Client: The target is the energy transducer TonB from Pseudomonas: PQPPKPVEKKPEPPKEKPSEEPPSDTPPTQAPPQKSAQPSPGPSPQQLAAKASWEGTLLAHLQKYKKYPPGAQARGKEGLNRLKFVVDAEGNVLSYELVGLSGNADLDRATLDMIRRAQPLPKPPADMVKSGSIEIVAPFVYNIEKRRR

The starting minibinder is: MSEEEEEEREELEELFEKIERILDILEENGIKNASEVLWALFFNFFGNELLQKIYMDLLEKAYKSGQDLSLREVYEAIAEFEKIIYEEEED

In silico complex, binder last:
């Protein structure tokens, strides 16, 4: 007697949240099997997480090539520049240009040298390079660490 | 207080001073956009797992809301980072 217990307690939807969008069964027209291949517009949570993860990976990669110019460092020169660079799906930098200068030519050259030496960059997620490349504009800050004393 | 706790405290103070200096440089250059502030902070500190996690959380929030993060949100995230390091016990 396999069902000595009524299953009235275990109806599937004690929690409708799990399948309110009925994966597709209930929302009939919402997810016809053949139309499920239609991607929805707009970024999904998975796409957003991939973008954030790629940017974190990119930052870690660039930090390995960051170099504070010794002369500027010795003279206490600090500042920030802004670099625009275009990255293809393989991580190659197709172009780069400073769109904001630091006021110190050595710091500006350091950022340009960094992006050149860092190639290839981590590959962007496919969703970010649908047009073949992605353009990034980012600030790069040079500050003096206070460990001399 | 043990020497281990004193050393951790000094490391936190140094980290906080560096964060403040970078924020000063950003302000001097008119940078007010939270995503650029986050980028600049994390470029200089990447390698710290808590900061990386904070960065990813804040970026994800900004993308979900469709808005840039405010400087207030950045400061709140940094304060949460500091609170996590300081609170060994919350009960």
């Amino acid at each position: 007697p396999q069902p000595p217990k009524p299953v009235e307690k275990k109806p599937e939807p004690p929690k409708e949240k799990p399948s309110e969008e009925p994966p597709s069964d209930t929302p009939p027209t919402q997810a016809p099997p053949q139309k499920s291949a239609q991607p929805s517009p707009g970024p999904s949570p998975q796409q957003l997480a991939a973008k954030a993860s790629w940017e974190g990976t990119l930052l870690a990669h660039l930090q390995k090539y960051k170099k504070y110019p010794p002369g500027a460092q010795a003279r206490g020169k600090e500042g920030l520049n802004r670099l625009k660079f275009v990255v293809d799906a393989e991580g190659n930098v197709l172009s780069y240009e400073l769109v904001g200068l630091s006021g110190n030519a050595d710091l500006d050259r350091a950022t340009l040298d960094m992006i050149r030496r860092a190639q290839p960059l981590p590959k962007p997620p496919a969703d970010m390079v649908k047009s073949g490349s992605i353009e990034i504009v980012a600030p790069f800050v040079y500050n003096i660490e206070k460990r001399r004393r | 207080m043990s020497e281990e706790e004193e050393e951790e405290r000094e490391e936190l103070e140094e980290l906080f001073e560096k964060i403040e200096r970078i924020l000063d440089i950003l302000e001097e250059n008119g940078i007010k956009n939270a995503s650029e502030v986050l980028w600049a902070l994390f470029f200089n500190f990447f390698g710290n797992e808590l900061l990386q996690k904070i960065y990813m959380d804040l970026l994800e929030k900004a993308y979900k809301s469709g808005q840039d993060l405010s400087l207030r949100e950045v400061y709140e995230a940094i304060a949460e980072f500091e609170k996590i390091i300081y609170e060994e016990e919350e009960d």

Consultant: Every structure and binding effect described here is computed rather than measured.

Client: What is the net effect of F43Q/G47Q/Y63R on binding?

Consultant: A predicted loss. In binder helix 2, F43 lies against the target's L59, L62, K66, M114 and F140. Glutamine adds hydrogen bonds but leaves L62 and M114, plausibly a poor trade in a greasy patch. Loop residue Q47 makes no lasting contact, and R63 in helix 3 adds the target's P45, so blame is hard to assign.

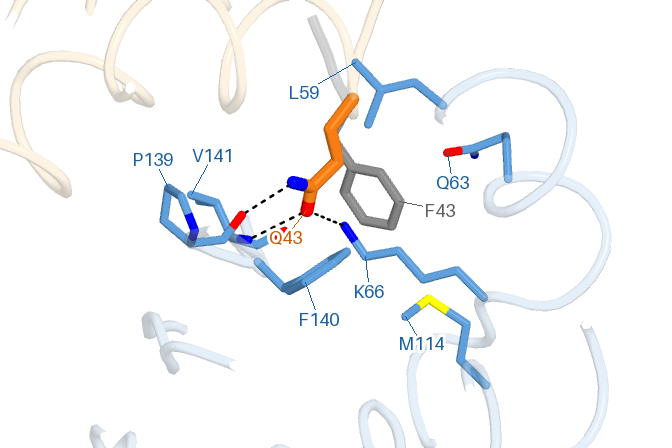
F43Q near the target's L59, K66 and F140, with the old side chain gray, the new one orange and target residues blue. In every panel, a dashed line is a polar contact in that particular model; only those that persist from model to model count as bonds in the text.

Client: Is binding gained or reduced with N29Q?

Consultant: Reduced, in the prediction. Both amides rest against the target's L80 from helix 1. The binder repositions, but the contacts don't explain the loss.

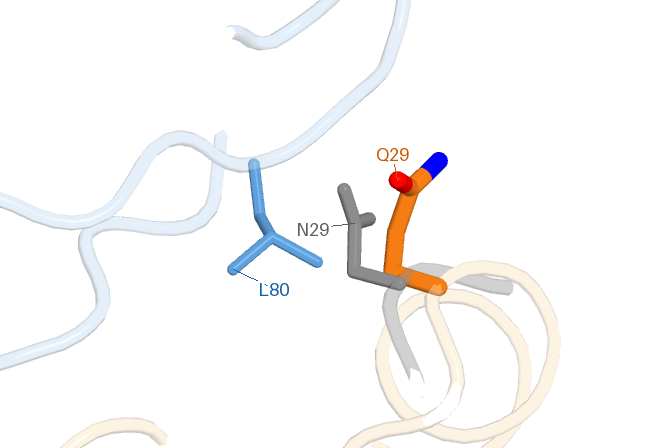
N29Q beside the target's L80, with the old binder overlaid on the new pose.

Client: Which binds more strongly, I31V/A40L/N44V or the working design?

Consultant: The working design is predicted to be far stronger, and the mutant has no reliable placement. Originally, loop residue I31 touches the target's L80, while in helix 2, A40 skims P139 and V141, and N44 hydrogen-bonds to K66 and the V141 backbone. Leucine may crowd the interface, and valine cannot make those side-chain bonds, but neither edit is isolated.

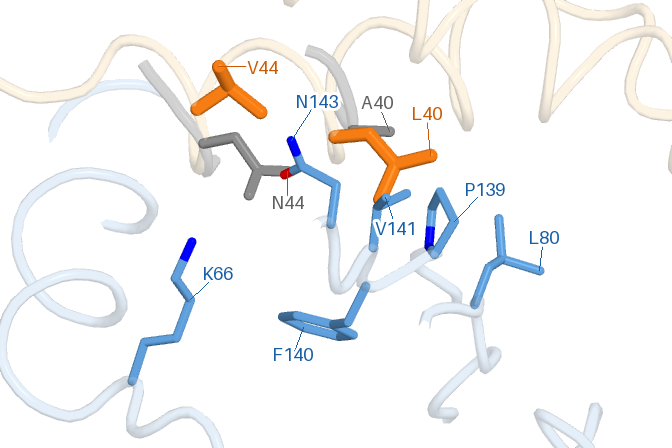
A40L/N44V overlaid on the earlier pose, near the target's K66, P139 and V141.

Client: Does E14D/F42M leave binding unchanged?

Consultant: No, predicted binding goes up, and this becomes the working design. In helix 1, the acid at 14 goes from grazing the target's R147 to grazing R148. In helix 2, M42 keeps phenylalanine's contact with the target's L59. The binder resettles, bringing F43 to the target's Q63 and away from M114. Either edit could be responsible.

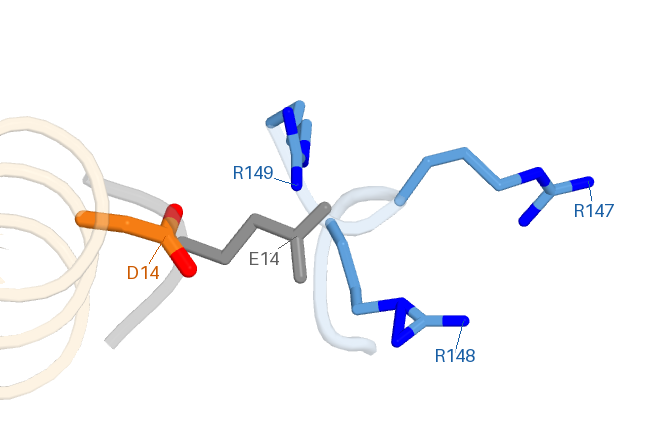
E14D near the target's R147, R148 and R149.

Client: What does E36S do to binding overall?

Consultant: No net effect is predicted, so E36 stays. Serine gives up this helix 2 position's salt bridge to the target's R82 but still touches P139. The bridge seems dispensable, or is offset by small rearrangements elsewhere.

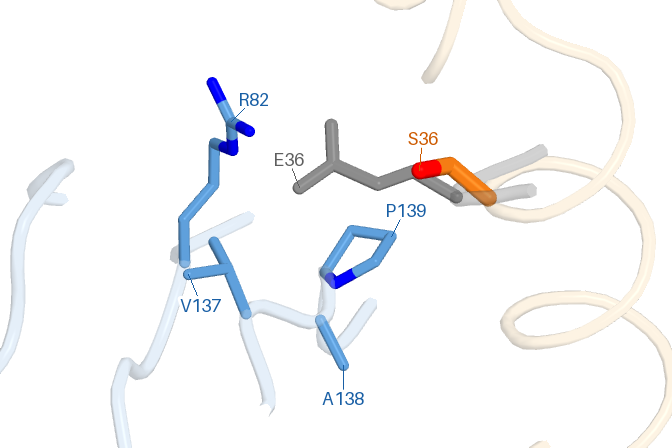
E36S beside the target's R82 and P139.

Client: Does M42V/F46L gain or lose binding?

Consultant: It is predicted to lose. V42 still meets the target's L59, but in the loop after helix 2, leucine at 46 keeps only A60 and Q63, letting L59 go. The binder's W39 also loses its hydrogen bond to the P139 backbone. Smaller side chains may cover this target helix less well.

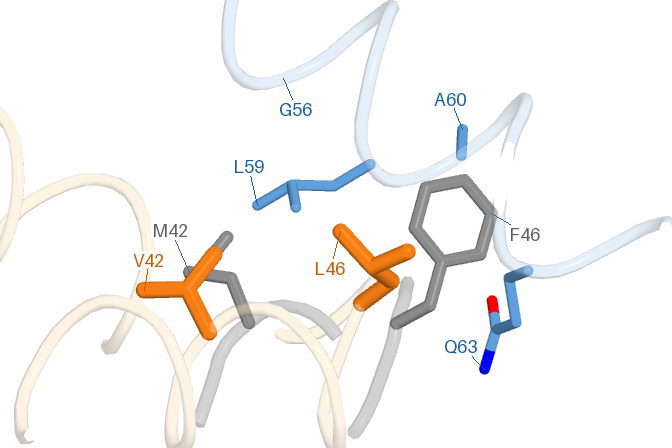
M42V/F46L against the target's L59, A60 and Q63.

Client: How does E17Q/M42I rank against the working design?

Consultant: The working design is expected to bind more strongly. Neutralizing E17 in helix 1 removes a salt bridge to the target's K146. I42 still touches the target's L59, but the binder's F46 slips off it. Both mutants with a beta-branched residue at 42 fare worse, though each carries another edit.

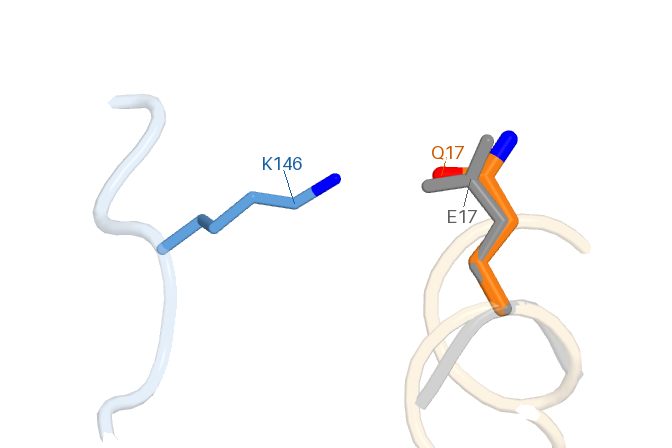
E17Q beside the target's K146.

Client: Is binding the same with I25M?

Consultant: No, computed binding rises, and the edit is carried forward. From helix 1, isoleucine touches the target's L80, V141 and N143; methionine exchanges L80 for G79. Its longer, flexible chain may fit better over the glycine, which has no side chain in the way.

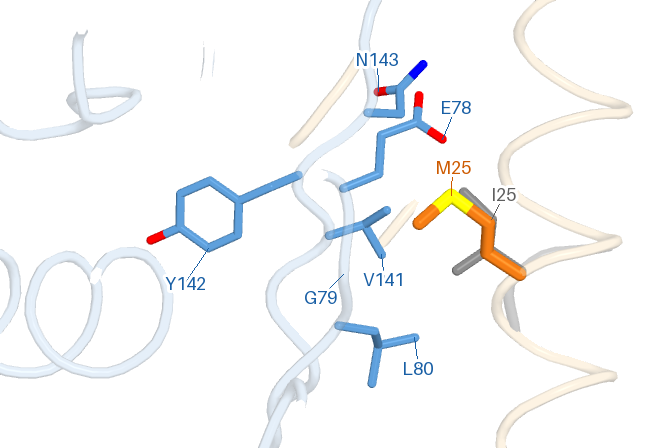
I25M among the target's G79, L80, V141 and N143.

Client: What is the net effect of K18N/G47Q/N48S?

Consultant: A predicted gain, so all three join the working design. In helix 1, N18 gives up lysine's salt bridge to the target's E145, still touches that residue, and hydrogen-bonds to the K146 backbone. Loop positions 47 and 48 make no lasting contact before or after. As the binder shifts, its R21 bonds to N143 and its F43 regains M114. No single edit can take the credit.

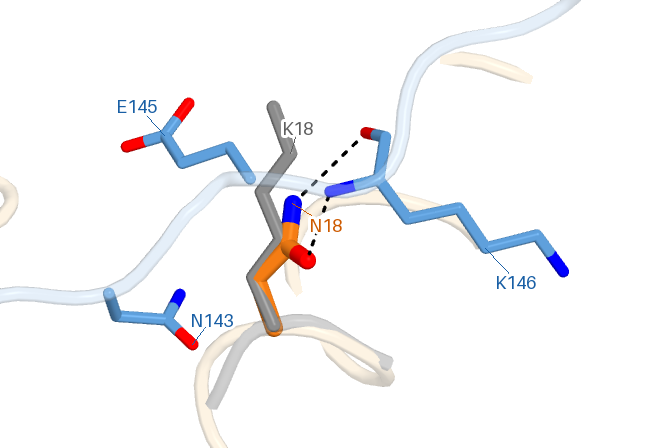
K18N near the target's E145 and K146, with the old binder overlaid on the new pose.

Client: Is binding gained or reduced with F43Q alone?

Consultant: Greatly reduced, by prediction. Glutamine hydrogen-bonds to the target's K66 and the backbone of P139 and V141, but abandons L59, L62 and M114. With the edit isolated, the likely lesson is that polar bonds cannot replace a ring buried among these hydrophobic residues.

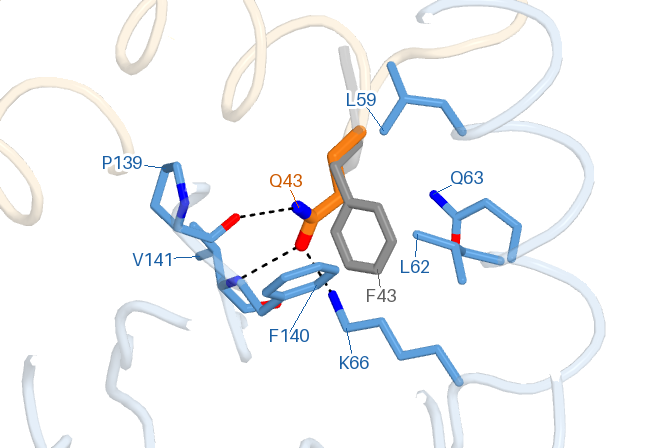
F43Q among the target's L59, L62, K66 and F140.

Client: Which is stronger, R21K/N29Q/F43Q or the working design?

Consultant: The working design, by a wide predicted margin. In helix 1, K21 keeps arginine's salt bridge to the target's E78 and swaps a hydrogen bond with N143 for one with the I144 backbone. Q29 adds backbone bonds to the target's L80 and L101. Yet Q43 again lacks L62 and M114, which could account for the loss by itself.

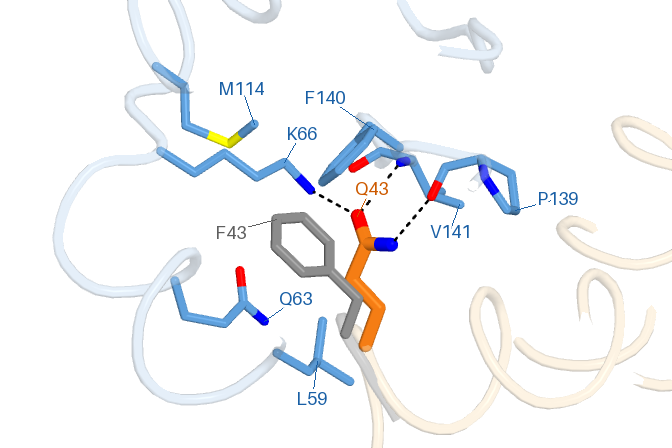
F43Q near the target's L59, M114 and F140.

Client: Does L15Q/F46M leave binding unchanged?

Consultant: No, modelled binding falls. Position 15 in helix 1 stays clear of the target either way. F46 spans the target's L59, A60 and Q63, whereas methionine reaches only L59, suggesting that the ring's breadth matters.

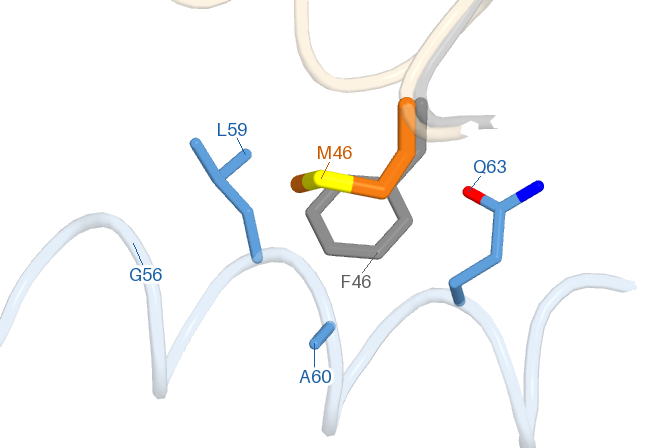
F46M beside the target's L59, A60 and Q63.

Client: What is the overall effect of E11Y/N44W/L59V?

Consultant: A large predicted loss. Tryptophan at 44 forfeits asparagine's bond to the target's V141 backbone and leans on E145 instead. Shortening the binder's own L59, in helix 3, removes its contact with the target's A52. Position 11 in helix 1 has no lasting contact. Bulk at 44 may displace the binder, though the edits aren't separated.

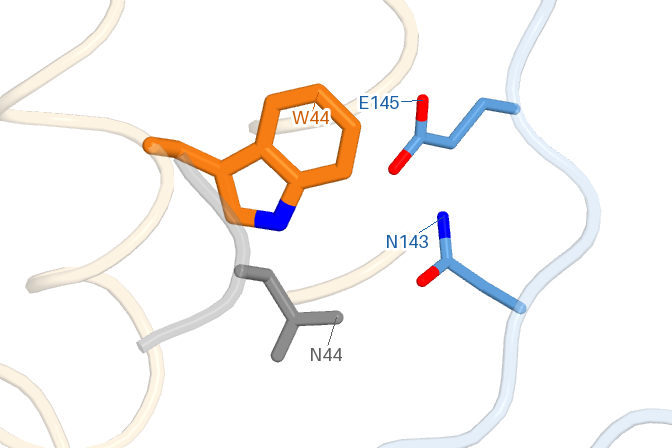
N44W near the target's N143 and E145, with the old binder overlaid on the new pose.

Client: Does W39M/Y63R raise or lower binding?

Consultant: It lowers predicted binding. W39 in helix 2 sits between the target's helix, at L58, L59 and L62, and its strand, at A138 to F140, hydrogen-bonding to the P139 backbone. Methionine picks up E55 but loses L58, L62, F140 and that bond. R63 only brushes the target's P45, where tyrosine rested.

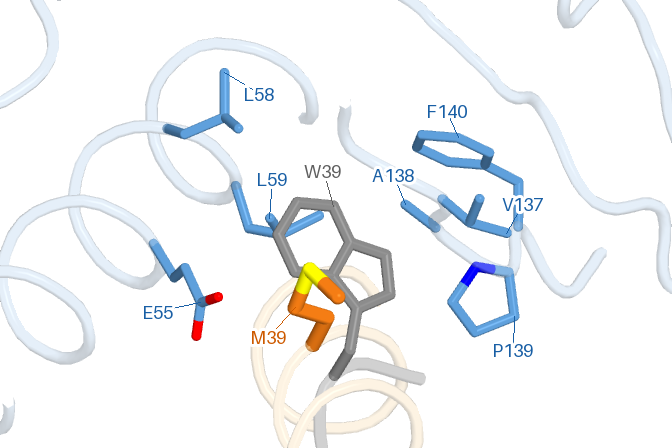
W39M among the target's E55, L58, L59 and P139.

Client: How does W39M alone rank against the working design?

Consultant: The working design is again predicted stronger. Methionine retains only the target's L59, A138 and P139, and the binder's F43 loses its backbone bonds to Q63 and K66. Hydrophobicity alone seems insufficient, since tryptophan offers both a broad ring and a hydrogen-bond donor.

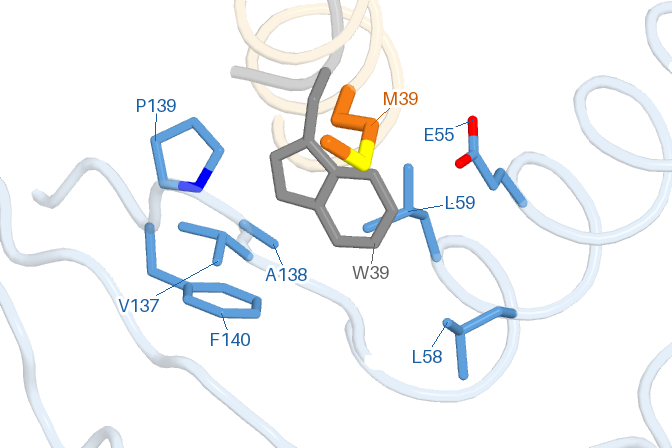
W39M between the target's L58, L59, A138 and P139.

Client: Is binding unchanged with F46E?

Consultant: No, it is computed to drop. Glutamate keeps the target's Q63 but leaves L59 and A60, a nonpolar surface that probably suits a charge poorly.

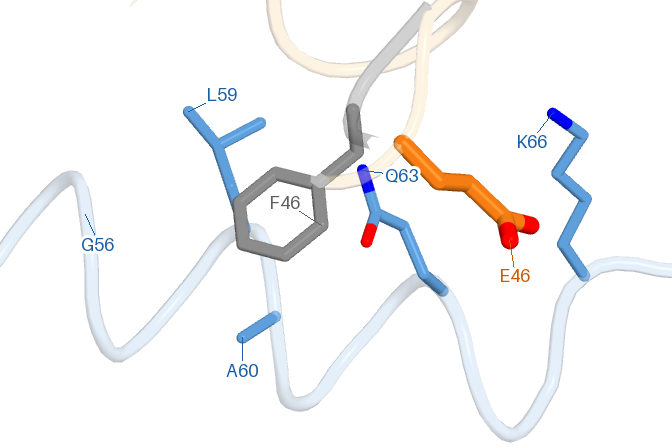
F46E near the target's L59, A60 and Q63.

Client: What is the net effect of W39M/Q67D/D68E?

Consultant: A large predicted loss. M39 now merely grazes the target's L59 and A138. In the loop after helix 3, position 67 has no lasting contact, and E68 loses aspartate's faint touch with the target's K10. Those contacts don't explain why this fares worse than W39M alone.

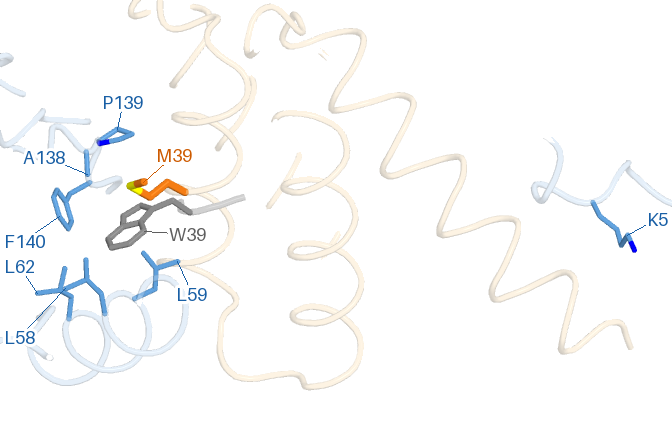
W39M near the target's L59, A138 and P139.

Client: Which design is best overall, and what does this target want?

Consultant: The best carries E14D/K18N/I25M/F42M/G47Q/N48S, with a confidently modelled interface and far stronger predicted binding than the start: MSEEEEEEREELEDLFENIERILDMLEENGIKNASEVLWALMFNFFQSELLQKIYMDLLEKAYKSGQDLSLREVYEAIAEFEKIIYEEEED

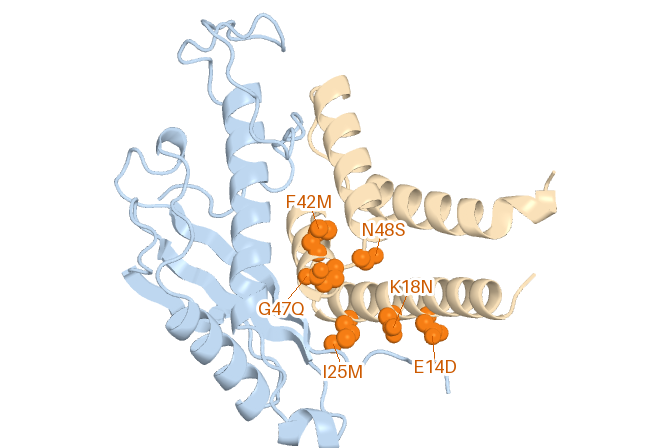
The final complex, with the target pale blue, the binder pale orange and changed side chains as orange spheres.

Consultant: The predictions favor three binder aromatics: W39 between the target's helix and strand, F43 against L62, M114 and F140, and F46 across L59, A60 and Q63. They also favor methionine at 25, over the target's G79, and asparagine at 29, beside L80.

With less certainty, because the edits come in groups, they favor methionine at 42 and asparagines at 18 and 44 that bond to the target's backbone. The best design also pairs D14, E17 and R21 with the target's R148, K146 and E78, though none is tested alone, and its E36 salt bridge appears optional.

The predictions argue against shrinking the aromatics or making them polar, even for extra hydrogen bonds, and more tentatively against beta-branching at 42 or hydrophobic replacements at 44.